# Designing a minibinder against xanthine-guanine phosphoribosyltransferase

Our target is xanthine-guanine phosphoribosyltransferase from Campylobacterota.

Target sequence: MRHYYDYEEFLQDCHSLTQQIDWEFDTIIGIARGGLTLSHLLGEYYNIREVYAINTIGYNDTKKLDHTEVFNIPDIKSAKNILLVDDIVDSGETLELVLKTLSTRYPHARLKTASLLYKETACIKPDWYVKHADVWIDFFWSDDLKKISSDKPLHSEL

Starting binder: QKLSPEERARFLQLAREVDAAYEIEAAQIEENAARNGEDPAAELQRIKEKLDRQEREYRRALRQ

This is the structural model for those sequences.
């Protein structure tokens, strides 16, 4: 079973997330790619210019599917409170590795985590999340551009 | 995870207090490491984890 997560749902969940977060932060780091849309919108909402992205990559060279590396870690000199964001925490392994890596890279900063969705079976729980993921989630940013027909573009009503 | 306005205010205040405590302890750890020619990173990580646990315990107590 699959659930289409549209832009309206995204806005309502982002609003819910902002009402749950009870911590003042000065920096946002999104885990690319899925965390980028959320991190951008939160940066606009909180009027935070310090919005960054990091990348992860999994290796399958030796059938070791759980091997992941973090790269493109920005040089952030003055961050004190960093909100680390992703769209969904599924296994939790990526979030756990990224959190550990960044905590070591930014020893003077505290990090807390947020996502829109969370699977209860994940090995780590984000500090804030909006709802559980019980089915596969098709986020609008994944496929909407691919769905635009030449006869009726997605934004034709503007 | 909806919070009432009153719950949110209490948790914001707790978070500010934990942030302030971290700043004080981190400054002391950094000063000691500098005097001893040591890398403060492991001790900073340990204190971050300690304060995160204490904050979670306090949040449970406040929520009841």

All structures and binding effects here are computed predictions, so experiments might tell a different story.

## 1. R16Y and L44F

The R16Y, L44F variant is predicted to bind less tightly than the starting design, our current lead. On the binder's first helix, Tyr16 gives up the salt bridge that arginine makes with target Glu24. On the second, Phe44 reaches target His108 as well as Pro107. The lost charge pair may outweigh that extra packing, though we can't separate the replacements.

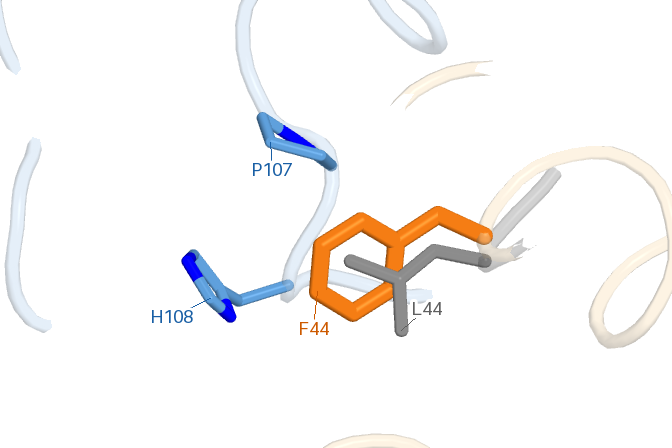
L44F beside target Pro107 and His108, with the old side chain gray, the new one orange and target residues blue. Each close-up shows one of several predicted models, with close polar atoms joined by dashes; only those that persist from model to model count as bonds in the text.

## 2. Y22K and E30D

Y22K with E30D seems to hurt predicted binding badly, and the variant has no reliable placement on the target. In the lead's first helix, Tyr22 lies against target His108 and Arg110, while Glu30 hydrogen-bonds to His108. Lysine would bring positive charge near that arginine, and aspartate may fall short of the histidine.

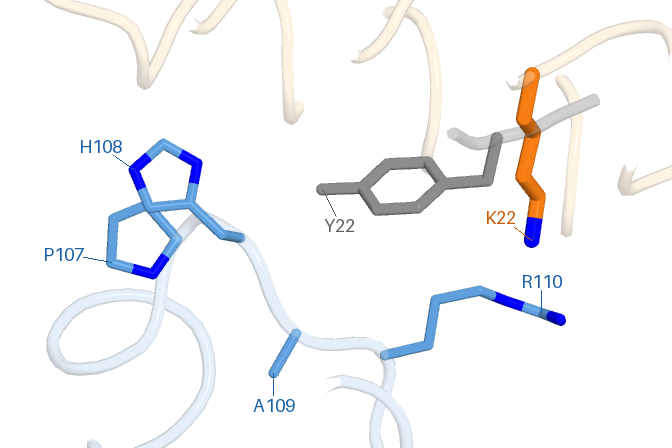
Y22K overlaid on the earlier design's pose, with target Pro107, His108, Ala109 and Arg110.

## 3. F11Y

After F11Y, the binder is expected to bind much as before. Either ring rests against target Asp22 from the first helix, and the added hydroxyl finds no steady partner. We keep phenylalanine.

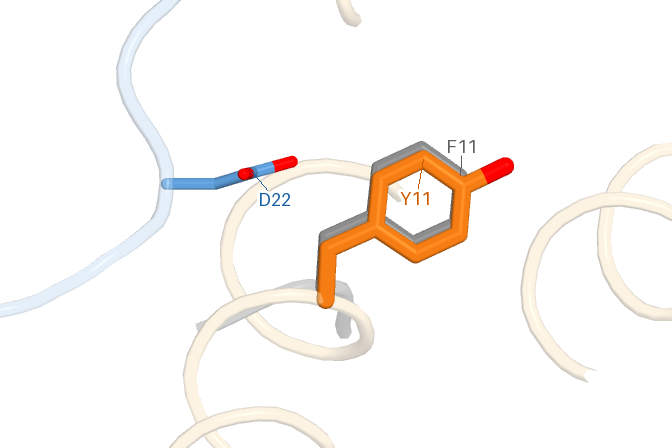
F11Y beside target Asp22.

## 4. A15R, E23R and K48P

The A15R, E23R, K48P variant is predicted to bind far less tightly, and its position is uncertain. Each replacement is a suspect. Arginine may crowd target Trp23 where binder Ala15 fits, and E23R reverses a charge paired with target Lys80. Proline may distort the second helix, and it cannot reproduce Lys48's hydrogen bonds to target Ser103, Tyr106 and Ala109.

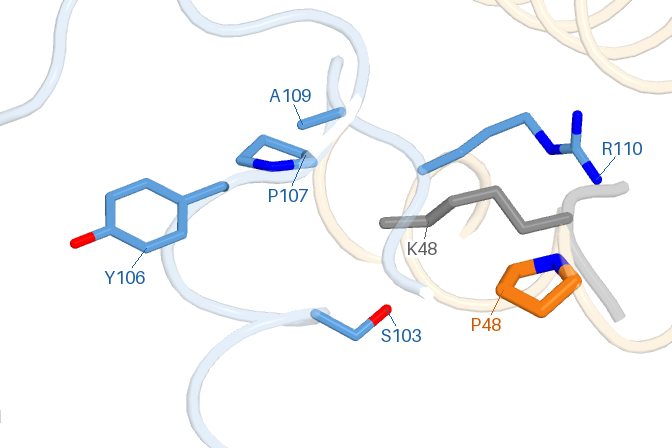
K48P overlaid on the earlier design's pose, with target Ser103, Tyr106, Pro107, Ala109 and Arg110.

## 5. S4T

S4T looks neutral for predicted binding. Neither serine nor threonine makes lasting contact with the target from this spot in the binder's opening loop, and the lead stays put.

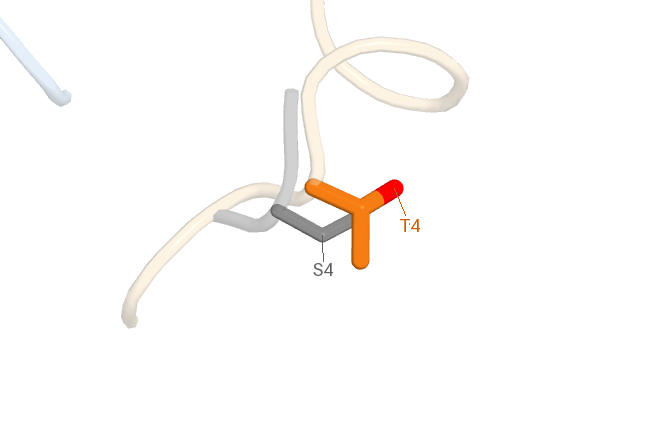
S4T, with no target residue close enough to draw.

## 6. L44Y

After L44Y, the binder is expected to bind tighter, and this variant becomes the current lead. Leucine touches only target Pro107, whereas tyrosine also covers His108, so broader packing on this loop is a plausible reason. Nearby hydrogen bonds rearrange too: binder Lys48 gains one to the Pro107 backbone, Tyr22 switches from that backbone to His108's, and Glu30 loses its bond to His108.

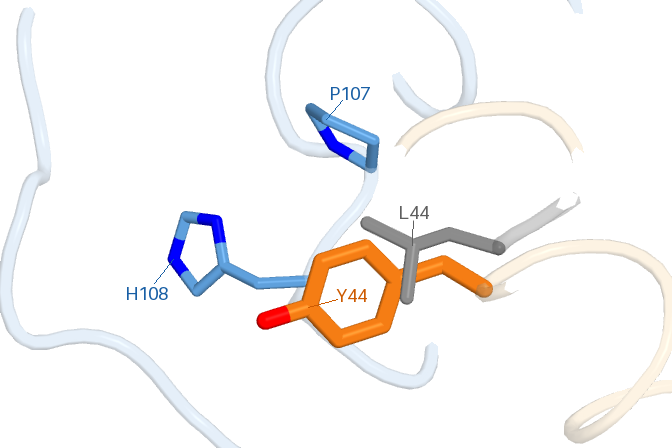
L44Y beside target Pro107 and His108.

## 7. A15H

The A15H variant is predicted to bind far less tightly than the current lead. Alanine simply touches target Trp23, while histidine contacts and hydrogen-bonds to both Trp23 and Glu24. Binder Arg16 stops packing against Glu24, but the contacts don't really explain so large a setback.

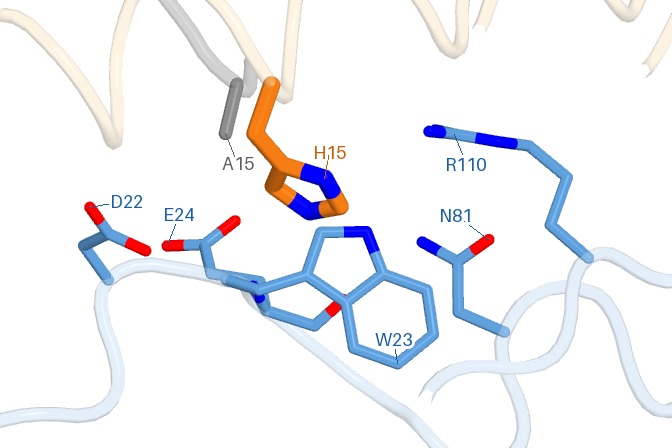
A15H among target Asp22, Trp23, Glu24, Asn81 and Arg110.

## 8. V18Q and D19K

V18Q with D19K seems very damaging to modelled binding, leaving no trustworthy complex. In the lead's first helix, Val18 only grazes target Arg110, but Asp19 forms a salt bridge with it and hydrogen-bonds to target Asn81. Turning that attraction into repulsion is the likelier culprit, although glutamine may contribute.

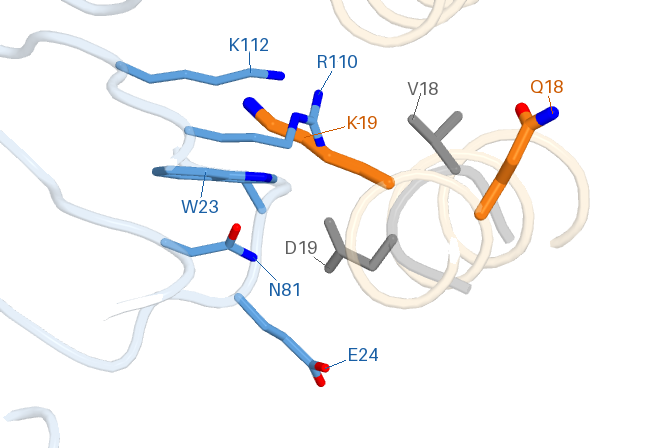
D19K and V18Q overlaid on the earlier design's pose, with target Trp23, Glu24, Asn81, Arg110 and Lys112.

## 9. Y44K

After Y44K, the binder is expected to bind much more loosely. Lysine still meets target Pro107 but misses His108, and binder Tyr22 and Lys48 lose hydrogen bonds to that loop's backbone. This patch appears to prefer a broad, uncharged partner.

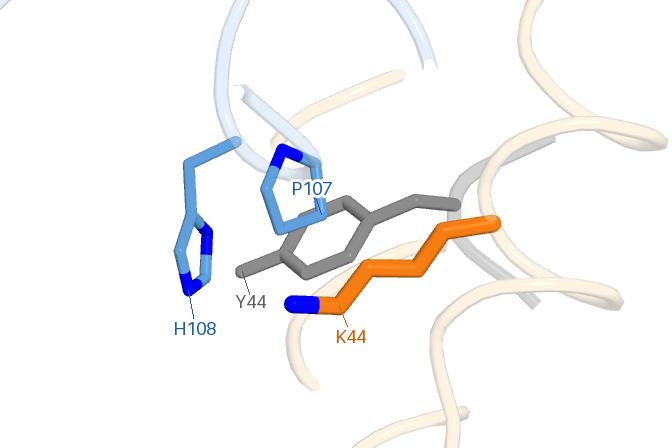
Y44K beside target Pro107 and His108.

## 10. R8N, E23Q and R59Y

The R8N, E23Q, R59Y variant is predicted to bind far more weakly, with no dependable docking arrangement. From the lead's first helix, Arg8 hydrogen-bonds to the backbone of target Thr18, Gln19 and Ile21, a reach asparagine probably lacks. The other replacements remove charges that pair with target Lys80 and Asp22. Any of these losses could matter.

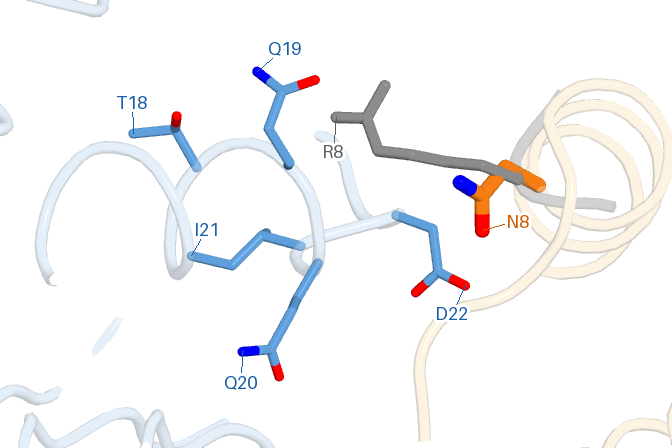
R8N with target Thr18, Gln19, Gln20, Ile21 and Asp22.

## 11. V18A

V18A seems to hurt computed binding. Valine and alanine both merely brush target Arg110, so the contacts offer little explanation. Perhaps valine's bulk supports neighboring binder side chains.

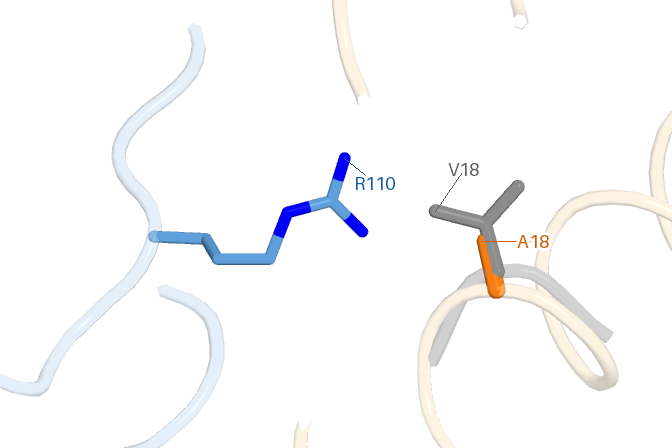
V18A beside target Arg110.

## 12. L12M, R16Y and E23N

After L12M, R16Y and E23N, all on the first helix, the binder is expected to bind more loosely. Met12 adds target Glu24 to leucine's contacts with Asp22 and Trp23. However, Tyr16 and Asn23 give up salt bridges to target Glu24 and Lys80, which may cost more than the packing returns.

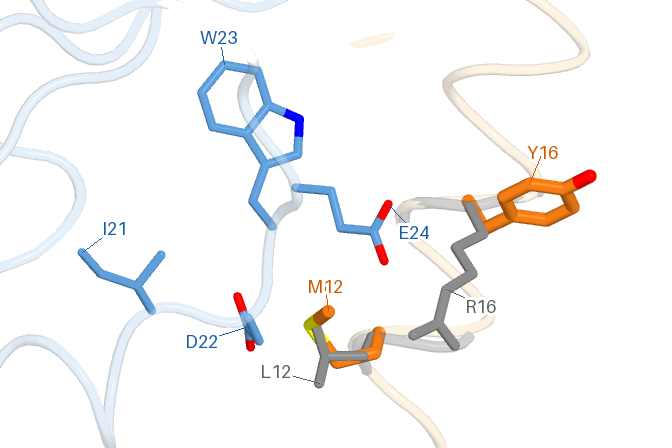
L12M and R16Y with target Ile21, Asp22, Trp23 and Glu24.

## 13. R59E

The R59E variant is predicted to bind far less tightly than the current lead. Here we see a charge reversal on its own. Arg59, on the binder's second helix, makes a salt bridge with target Asp22 and hydrogen-bonds to its backbone. Glutamate loses both and sets one negative charge beside another, which probably explains the drop.

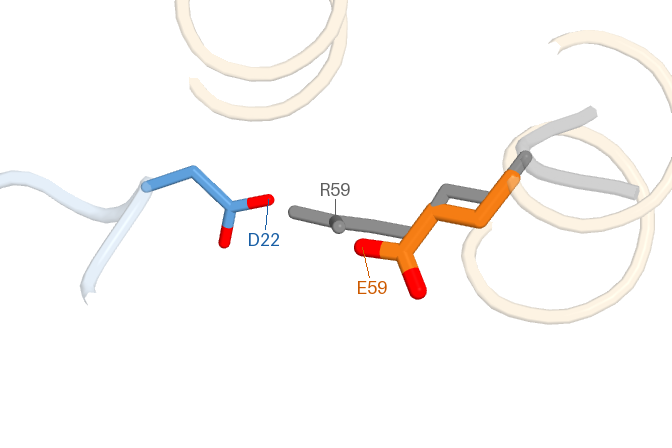
R59E beside target Asp22.

## 14. F11M, Y22F and Y44M

Together, F11M, Y22F and Y44M seem to help predicted binding, and all three enter the current lead. Met11 preserves the contact with target Asp22, and Met44 still spans target Pro107 and His108. Phe22 loses tyrosine's hydrogen bond but lies against target His108 and Ala109 as well as Arg110.

Elsewhere, binder Asp19 and Glu30 recover hydrogen bonds to target Trp23 and His108, respectively. The less polar side chains may settle more comfortably around the loop, but no single replacement can take the credit.

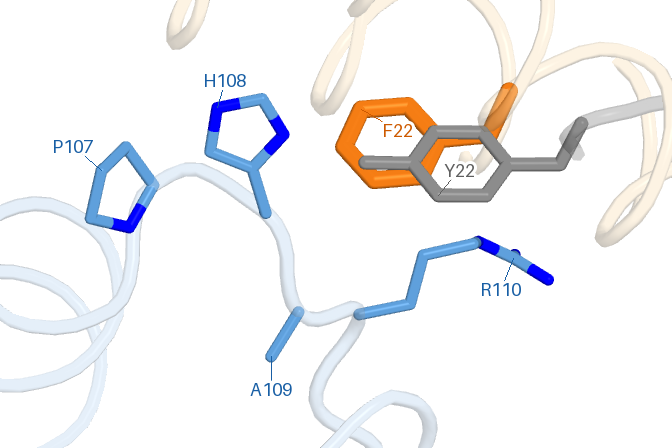
Y22F with target Pro107, His108, Ala109 and Arg110.

## 15. L12F and A15H

After L12F and A15H, the binder is expected to bind tighter, and we carry both forward. Phe12 extends across target Asp22, Trp23 and Glu24, the last of which leucine misses. His15 nestles against Asp22 and Trp23 and hydrogen-bonds to Asp22, while binder Asp52 gains a salt bridge to target Lys112.

Remember that A15H alone is a large setback in variant 7, where its hydrogen bonds go to Trp23 and Glu24. Phe12, or the replacements from variant 14, may steer it into a more suitable position. It is also possible that Phe12 supplies the gain itself.

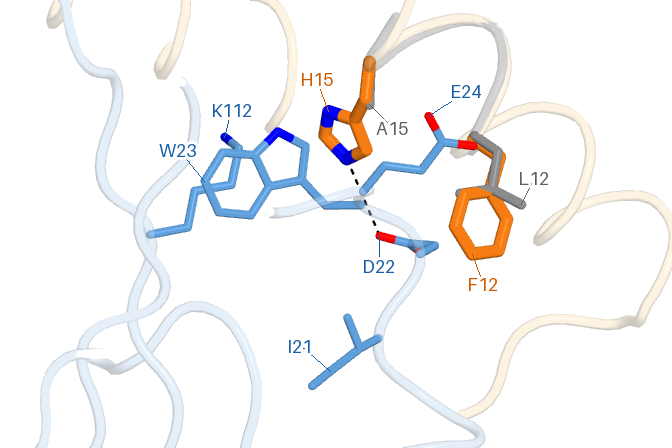
L12F and A15H with target Ile21, Asp22, Trp23, Glu24 and Lys112.

## 16. L3I

The L3I variant is predicted to bind about as tightly as the current lead, which we keep. From the opening loop, leucine skims target Asp22, and isoleucine also skims Gln19 and Gln20. Such glancing contacts apparently count for little.

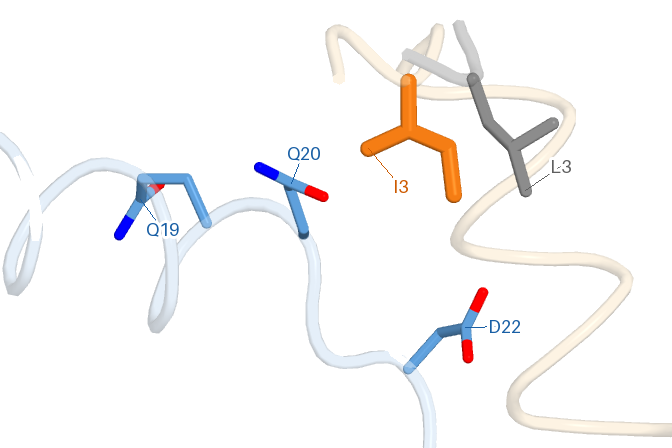
L3I near target Gln19, Gln20 and Asp22.

## 17. K48L

K48L seems to hurt modelled binding severely. Binder Lys48 hydrogen-bonds to the backbone of target Ser103, Tyr106, Pro107 and Ala109, and to the serine's side chain. Its ammonium group suits the carbonyl oxygens exposed where a helix gives way to a loop. Leucine touches target Arg110, but its side chain cannot donate hydrogen bonds, which is probably the decisive loss.

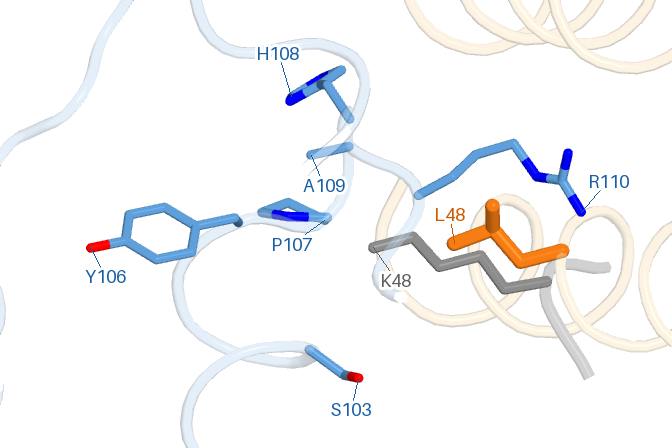
K48L with target Ser103, Tyr106, Pro107, His108, Ala109 and Arg110.

## 18. M11L, F22Y and M44L

After M11L, F22Y and M44L, the binder is expected to bind much more loosely. Leu11 still touches target Asp22, and Tyr22 adds a hydrogen bond to the target's Pro107 backbone. But Leu44 no longer reaches target His108, and binder Gln45 loses part of its hold on target Ser103. Thinner coverage of this region may be responsible, though the replacements aren't isolated.

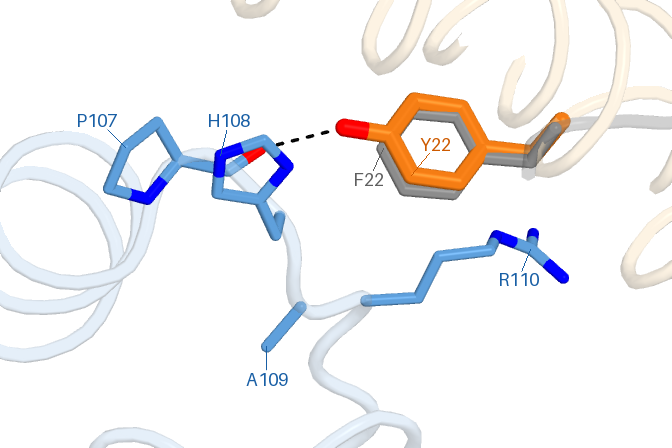
F22Y with target Pro107, His108, Ala109 and Arg110.

## What this target wants

The best design is variant 15, which carries F11M, L12F, A15H, Y22F and L44M relative to the start. It is predicted to bind far better than the starting binder, through a confidently modelled interface.

Final binder: QKLSPEERARMFQLHREVDAAFEIEAAQIEENAARNGEDPAAEMQRIKEKLDRQEREYRRALRQ

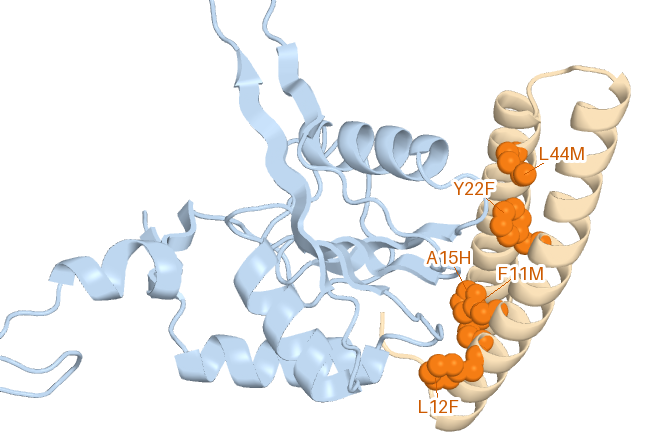
The whole final complex, with the target pale blue, the binder pale orange and side chains that differ from the start as orange spheres.

So what do the predictions favor? First, they favor long hydrogen-bond donors that reach the target's backbone: binder Lys48 most clearly, and probably Arg8. They also favor matched charges, above all binder Arg59 against target Asp22. Combined replacements suggest the same for binder Arg16, Asp19 and Glu23, which face target Glu24, Arg110 and Lys80, respectively. Binder Asp52 and Glu55 pair with target Arg110 and Lys112, though no variant tests them.

Around those polar anchors, the predictions favor broad, uncharged packing. Binder position 44 does well with tyrosine or methionine covering both target Pro107 and His108, the methionine in company with binder Phe22 and Met11. Along target Asp22 to Glu24, binder Phe12 and His15 are favored as a pair.

The predictions argue against reversing paired charges, replacing binder Lys48 with a nonpolar residue, putting lysine at 44, trimming Val18 to alanine, or assuming that His15 fits regardless of its neighbors. Conservative replacements in the binder's opening loop appear to offer little.